# Substitutions in a minibinder against regulatory protein Spx

The target is regulatory protein Spx from Erysipelotrichales.

Target sequence: MVKIYTSPGSQSSRKAINWFKENNIPYNEKNIVSTPLEDSDILEIFKRSENGTEDFISTRSKVINETKVDIDSMSLNELMRFIKNNPTVLKRPIMIDDRRFQVGYNAEEIRSFIPR

Starting binder sequence: MSDEEKARKIERGYERYLRRVEEVKAEYERERERGRMSEAEARQKFLDNLRRAAKRLFNLVLALLADR

Modelled complex:
């Protein structure tokens, strides 16, 4: 089962969800705006990332640009709290299953989720 | 995640850290040669960037260990 982290304001999230629907691939969508992120969500994303926060935090997000916060100065606990309080700092969509981890919509790469 | 997978991710993270350190050194040399900021400002930026690189690696390790 593929877990997909999305938000309403993300066109890429809508493209990804539509792709999974059109290809009849089962998924569980988590709307990060309406449903609080848990520590386990953030830890899984972090552990699955190849390059750490660079892969899944958007430093161009509104809260980071306006507050000038330095996420690379935070402890892990501070970072997790920051993300839970400001979920839109996550790049979107984030798609995870047992074997795959993908951030962002890419029409070629998303095909890796097709079952074999 | 297996202990072997965790170890491989940590080693790759350390390699990224070492590459970032070389980039930070090169950035510091360019800032000094351009002379567009004071020596104190350039040194502080250099030290801050090293600290950020180390923090990224440390947080990766902690996240992988939290899987226990």
């Amino acid at each position: 089962m593929v877990k997909i982290y999305t938000s309403p304001g993300s066109q890429s999230s809508r493209k990804a969800i539509n792709w999974f629907k059109e290809n009849n691939i089962p998924y569980n969508e988590k709307n990060i705006v309406s449903t609080p992120l848990e520590d386990s969500d953030i830890l899984e994303i972090f552990k699955r990332s190849e390059n750490g926060t660079e892969d899944f935090i958007s430093t161009r997000s509104k809260v980071i640009n306006e507050t000038k916060v330095d996420i690379d100065s935070m402890s892990l606990n501070e970072l997790m709290r920051f993300i839970k309080n400001n979920p839109t700092v996550l790049k979107r969509p984030i798609m995870i299953d047992d074997r795959r981890f993908q951030v962002g919509y890419n029409a070629e790469e998303i095909r890796s989720f097709i079952p074999r | 995640m297996s202990d072997e997978e965790k170890a491989r991710k940590i080693e790759r993270g350390y390699e990224r850290y070492l590459r970032r350190v070389e980039e930070v050194k090169a950035e510091y040399e360019r800032e000094r040669e351009r002379g567009r900021m004071s020596e104190a400002e350039a040194r502080q930026k250099f030290l801050d960037n090293l600290r950020r690189a180390a923090k990224r690696l440390f947080n990766l390790v902690l996240a992988l260990l939290a899987d226990r």

Every structure and every effect on binding described here is a computer prediction rather than a measurement.

## R68N

The binder ends in a loop residue, R68, that makes no lasting contact with the target. What happens when it becomes asparagine?

The substitution is predicted to be beneficial, and this mutant becomes the reference, the best design so far, on which later mutants are built and against which they are judged. N68 only grazes target K47, and binder D67 stops packing against that lysine. These contacts explain little, but removing a positive charge near K47 may ease repulsion.

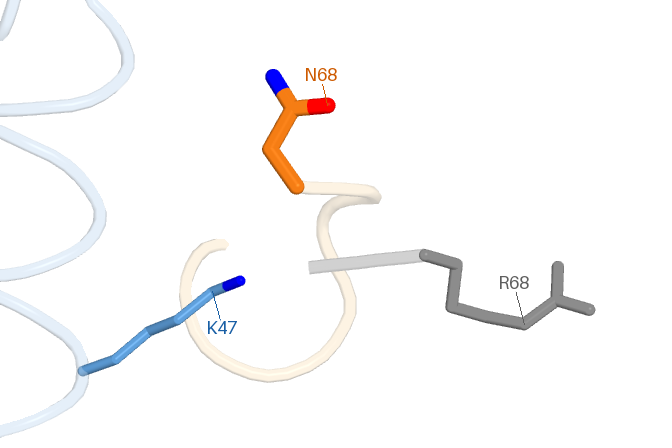
R68N near target K47, with the old binder overlaid on the new pose, the old side chain in gray, the new one in orange and the target's residues in blue. These views use one predicted model apiece and draw its polar contacts as dashes; the text counts only contacts that most of the models share.

## K55N and F58L

In the binder's second helix, K55 rests against target D72 and M74, while F58 has no regular partner on the target. How does a mutant with asparagine at 55 and leucine at 58 fare?

The modelled interface improves, and both substitutions join the reference. N55 hydrogen-bonds to the backbone of target D72 and M74, L58 stays out of contact, and binder L62 loses touch with target L76. A short amide plausibly suits the exposed backbone of this target loop, although neither substitution is tested alone, so neither can take the credit.

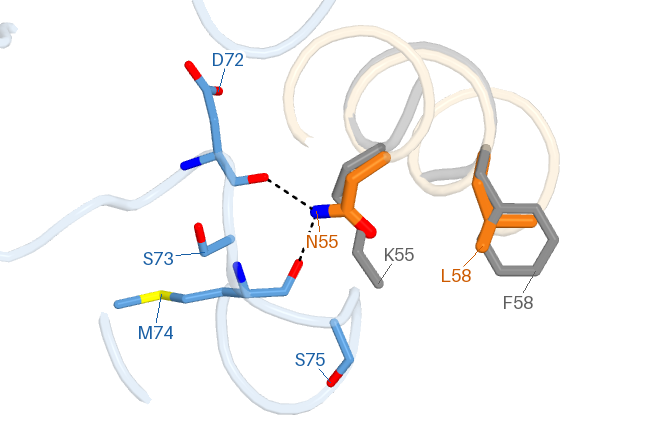
K55N and F58L, with target D72, S73, M74 and S75.

## R16P

R16, in the binder's first helix, hydrogen-bonds to the backbone of target E50 and to target N51, against which it also lies. What does proline do here?

This mutant is predicted to bind worse and is set aside. P16 still touches N51 but makes neither hydrogen bond. Binder N55 gains packing against target D72, while binder K9 loses its bond to the target S49 backbone and binder R12 its packing against E50. Proline lacks a hydrogen-bond donor and tends to distort helices, which could explain why the losses spread along this one.

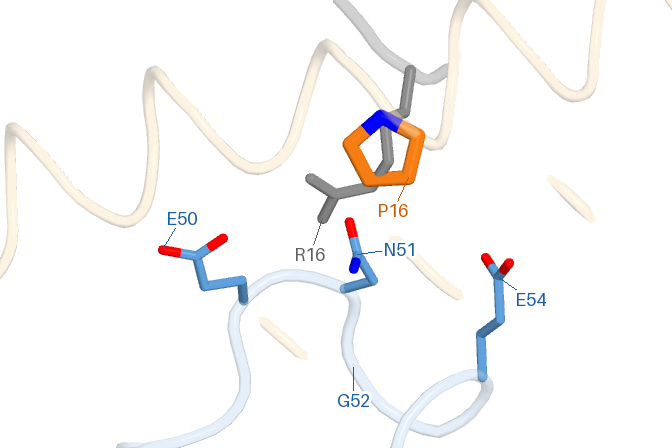
R16P beside target E50, N51, G52 and E54.

## R56K

R56, in the binder's second helix, forms salt bridges with target E54 and D72 and leans against the latter. How does lysine compare?

The exchange is predicted to be neutral, so the reference keeps R56. K56 retains the bridge to E54 and the packing against D72, though not the second bridge. A long, positive side chain of either kind seems to satisfy this acidic patch.

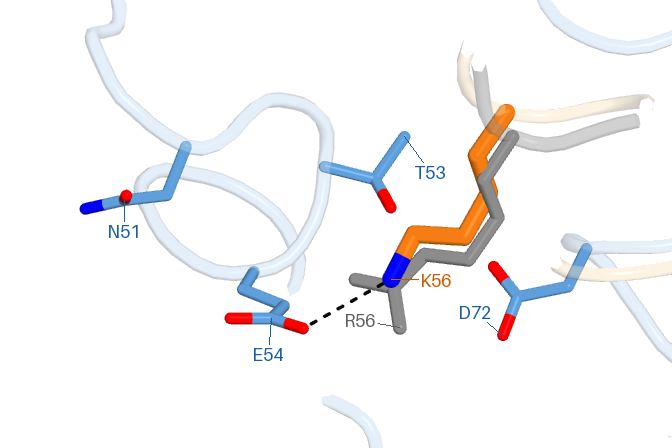
R56K with target N51, T53, E54 and D72.

## R56L

What if the same arginine, with its salt bridges to target E54 and D72, becomes leucine?

Leucine is computed to be unfavorable, and R56 stays. L56 touches D72 but cannot form a salt bridge. Other contacts shift both ways: binder D67 pairs with target K47, for example, while binder A63 leaves target L76. Since lysine is tolerated, the missing positive charge is the likely cause.

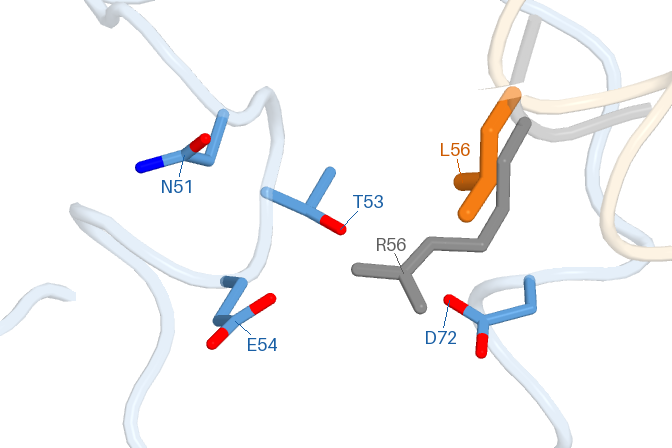
R56L with target N51, T53, E54 and D72.

## N68I

At the binder's tail, N68 just brushes target K47. Does replacing it with isoleucine matter?

The substitution is predicted to be tolerated, with no gain, and is not carried forward. I68 has no persistent target contact. Binder D67 gains a salt bridge to K47, while the backbone of binder A66 loses its hydrogen bond to it. This suggests that R68N helps more by removing arginine than by supplying asparagine.

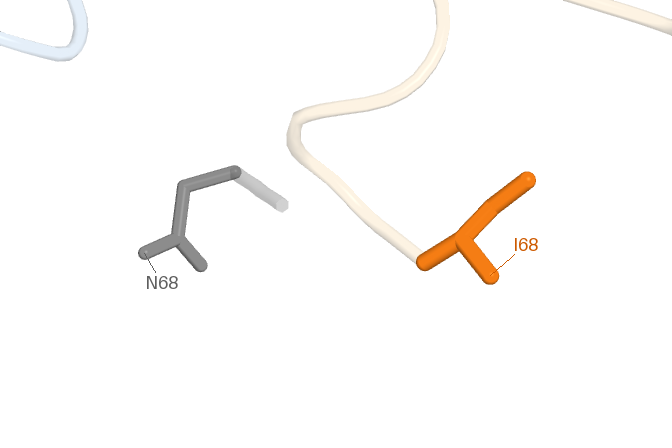
N68I, with the old binder overlaid on the new pose and no target residue near enough to draw.

## L60Y

L60, in the binder's second helix, sits against target F46. What is the effect of tyrosine?

L60Y is predicted to be advantageous and enters the reference. Y60 keeps the F46 contact, reaches target G52 and hydrogen-bonds to the backbone of target S49 and E50, although binder R12 no longer packs against E50. Tyrosine probably fits because a hydrophobic surface meets a loop here: the ring can cover the phenylalanine while the hydroxyl finds polar backbone groups.

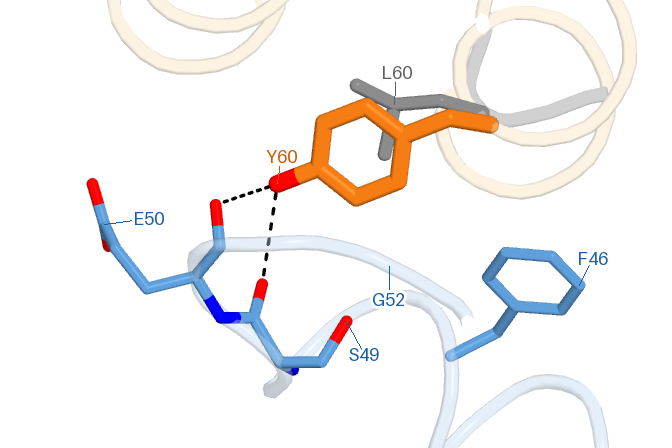
L60Y among target F46, S49, E50 and G52.

## N59F

Next along the binder's helix, N59 hydrogen-bonds to the backbone of target M74 and L76 and nestles against L76. How does the complex respond to phenylalanine?

The modelled interface deteriorates sharply, and the reference keeps N59. The mutant cannot be placed reliably on the target, so its contacts are unknown. Phenylalanine's side chain cannot reproduce the amide's hydrogen bonds, which is a likely reason, and its bulk may add to the cost.

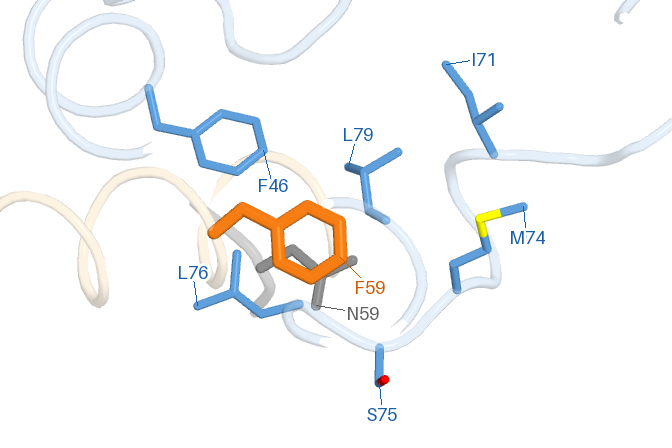
N59F with target F46, I71, M74, S75, L76 and L79.

## R52K

Binder R52, in the second helix, lies against target D70 and D72 and forms a salt bridge with D70. What changes with lysine?

Very little: the substitution is predicted to be neutral, and R52 remains. K52 reproduces both the packing and the bridge. As at position 56, charge and reach appear to matter more than the particular shape of arginine's tip.

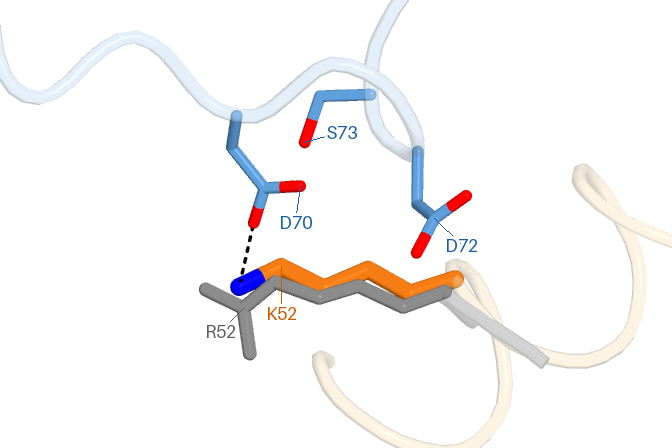
R52K beside target D70, D72 and S73.

## N59S and L64D

Binder N59 bonds to the backbone of target M74 and L76, and L64, later in the same helix, rests on target K47. What follows when they become serine and aspartate?

The pair is predicted to be severely damaging and is dropped. No dependable bound arrangement emerges. Serine may be too short to make asparagine's bonds, and aspartate, despite a charge that complements K47, gives up leucine's hydrophobic surface and is less at home in a helix. Either substitution, or both, could be responsible.

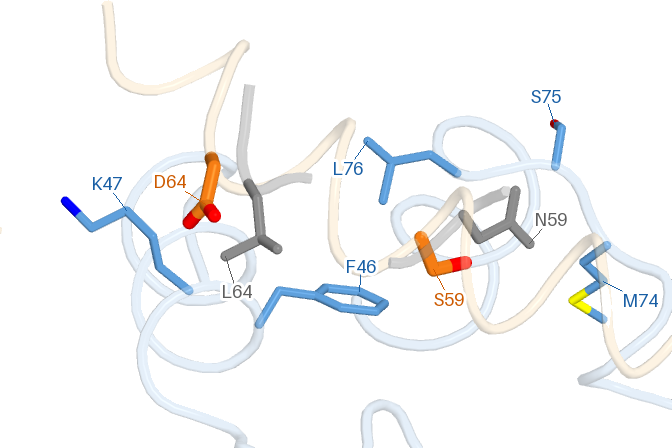
N59S and L64D, with target F46, K47, M74, S75 and L76.

## K9N and R56Y

In the current reference, K9 of the binder's first helix hydrogen-bonds to the backbone of target K47 and S49 and pairs with target E50. Binder R56 packs against target D72 and forms a salt bridge with it. How do asparagine at 9 and tyrosine at 56 perform?

This mutant is predicted to bind far worse, leaving the reference unchanged. N9 has no steady hold on the target. Y56 touches target F46, G52 and T53 and bonds to the backbone of S49 and G52, while binder R16 lets go of target N51. The new contacts apparently cannot make up for removing positive charges that face acidic residues, though the cost cannot be assigned to one substitution.

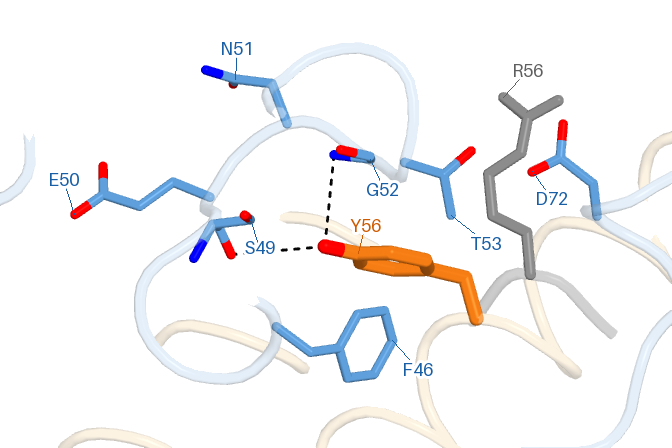
R56Y among target F46, S49, G52, T53 and D72.

## N59W

What does tryptophan do in place of binder N59, whose amide bonds to the backbone of target M74 and L76?

It is predicted to be strongly deleterious and is not kept. W59 spreads across target F46, T53, I71, D72, L76 and L79 and still bonds to the M74 backbone, but the bond to L76 is gone. Binder M1, K9 and R16 also lose contacts. The large ring may shift the whole binder, so that broader local packing comes at the expense of a precise polar fit.

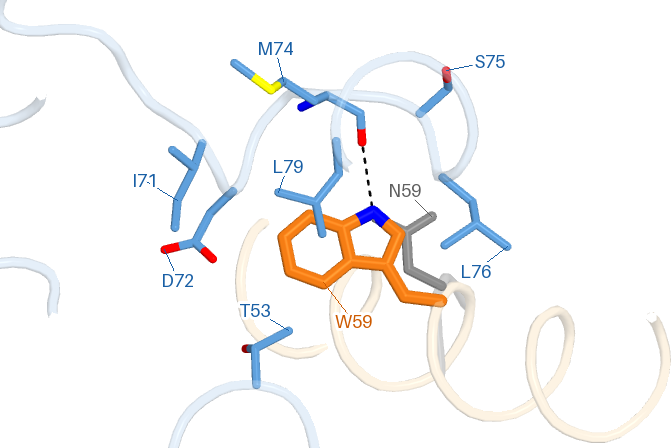
N59W with target T53, I71, D72, M74, L76 and L79.

## R52K and A66V

Binder R52 contacts target D70 and D72. In the binder's tail, A66 touches target L43 and uses its backbone to hydrogen-bond to target K47. What comes of combining lysine at 52 with valine at 66?

The combination is predicted to be tolerated but brings no advantage, so the reference stands. K52 again preserves arginine's contacts. V66 keeps the backbone bond, which needs no particular side chain, and loses the L43 contact, which therefore seems to contribute little.

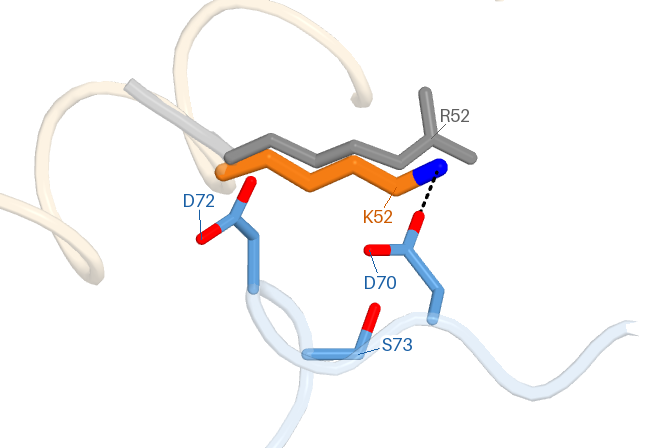
R52K in the double mutant, with target D70, D72 and S73.

## N68L

In the model of the current reference, binder N68 hydrogen-bonds to target K47. How does leucine fare in its place?

The computed effect is neutral, and N68 is retained. L68 makes no sustained contact with the target. Together with the isoleucine mutant, this implies that the terminal hydrogen bond is dispensable and that several uncharged residues serve about equally well.

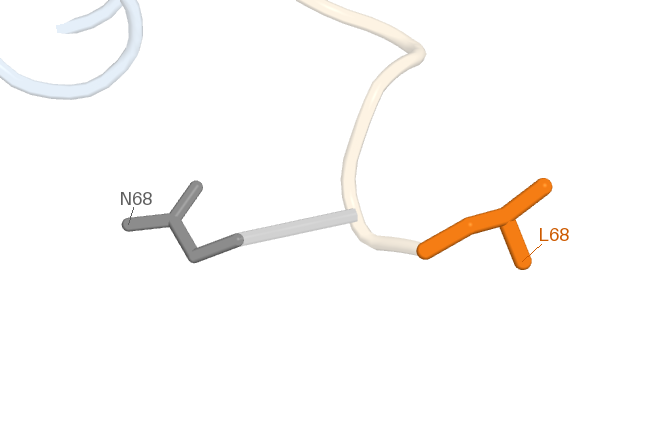
N68L, with the old binder superimposed on the new pose and no target residue within drawing range.

## M1S

M1, in the loop that begins the binder, lies against target K47. What happens when it is shortened to serine?

Predicted binding is essentially unchanged, and the reference keeps M1. S1 does not engage the target, and binder K9 loses its bond to the target S49 backbone. Chain ends are often mobile, which may be why methionine's contact counts for so little.

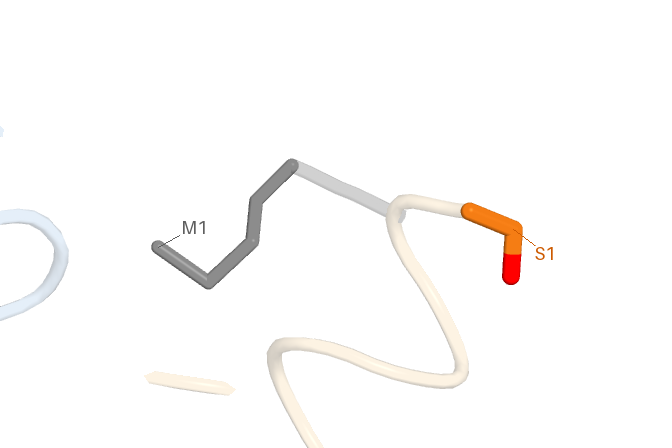
M1S, with the old binder overlaid on the new pose and no target residue close enough to show.

## N55H and Y60D

Binder N55 bonds to the backbone of target D72 and M74. Binder Y60 covers target F46 and G52 and bonds to the backbone of target S49 and E50. What is the result of histidine at 55 and aspartate at 60?

The pair is computed to be highly unfavorable and is discarded. H55 keeps both backbone bonds and also touches target S73. D60 retains G52 and bonds to the target T53 backbone, but loses F46 and tyrosine's hydrogen bonds, while binder K9 loses its salt bridge to E50. The contacts point toward position 60, where a negative charge replaces a ring near acidic target residues, but no mutant separates the two substitutions.

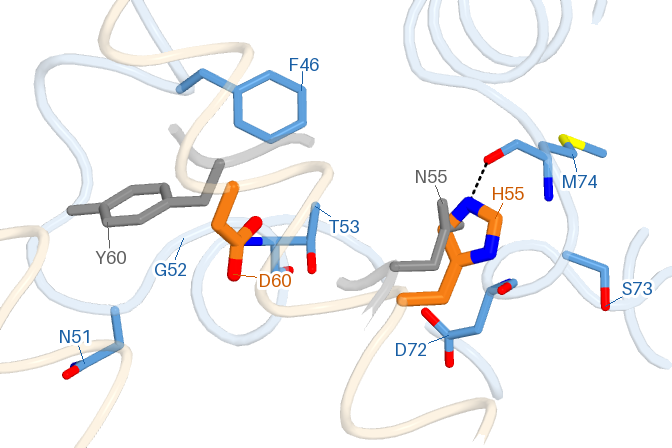
N55H and Y60D, with target F46, G52, T53, D72, S73 and M74.

## R68N, K55N, F58L and L60Y together

The best design overall carries these four substitutions. It is predicted to bind far better than the starting binder, and its interface is modelled with confidence.

Final binder sequence: MSDEEKARKIERGYERYLRRVEEVKAEYERERERGRMSEAEARQKFLDNLRRAANRLLNYVLALLADN

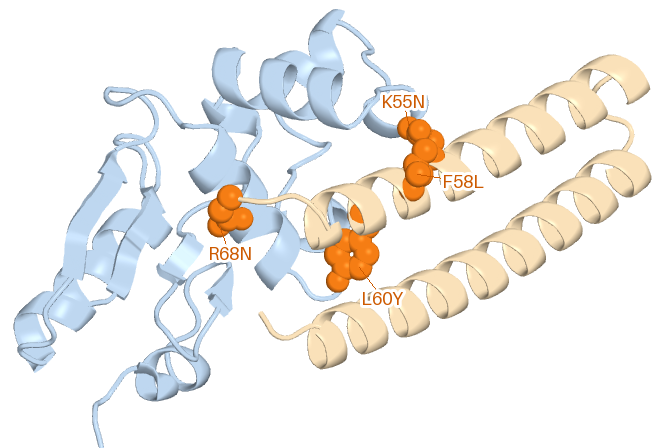
The whole final complex, with the target in pale blue, the binder in pale orange and the side chains that differ from the start as orange spheres.

## What Spx wants from a binder

The predictions favor a second helix whose side chains hydrogen-bond to the backbone of two target loops. Binder N59 addresses target M74 and L76, supported by binder N55 at target D72 and M74, although the gain from N55 is seen only alongside F58L. At binder position 60, tyrosine combines aromatic packing on target F46 with bonds to target S49 and E50.

Around this core, the models favor positive side chains: binder K9, R12 and R16 near target E50 and N51, and arginine or lysine at binder positions 52 and 56, facing the acidic patch that includes target D70 and D72. The binder's ends are more forgiving, with an uncharged residue preferred over arginine at 68.

The predictions argue against large aromatic residues at 59, proline at 16 and loss of the positive charge at 56. Aspartate at 60 or 64, serine at 59 and asparagine at 9 also merit caution, though each appears only in a double mutant.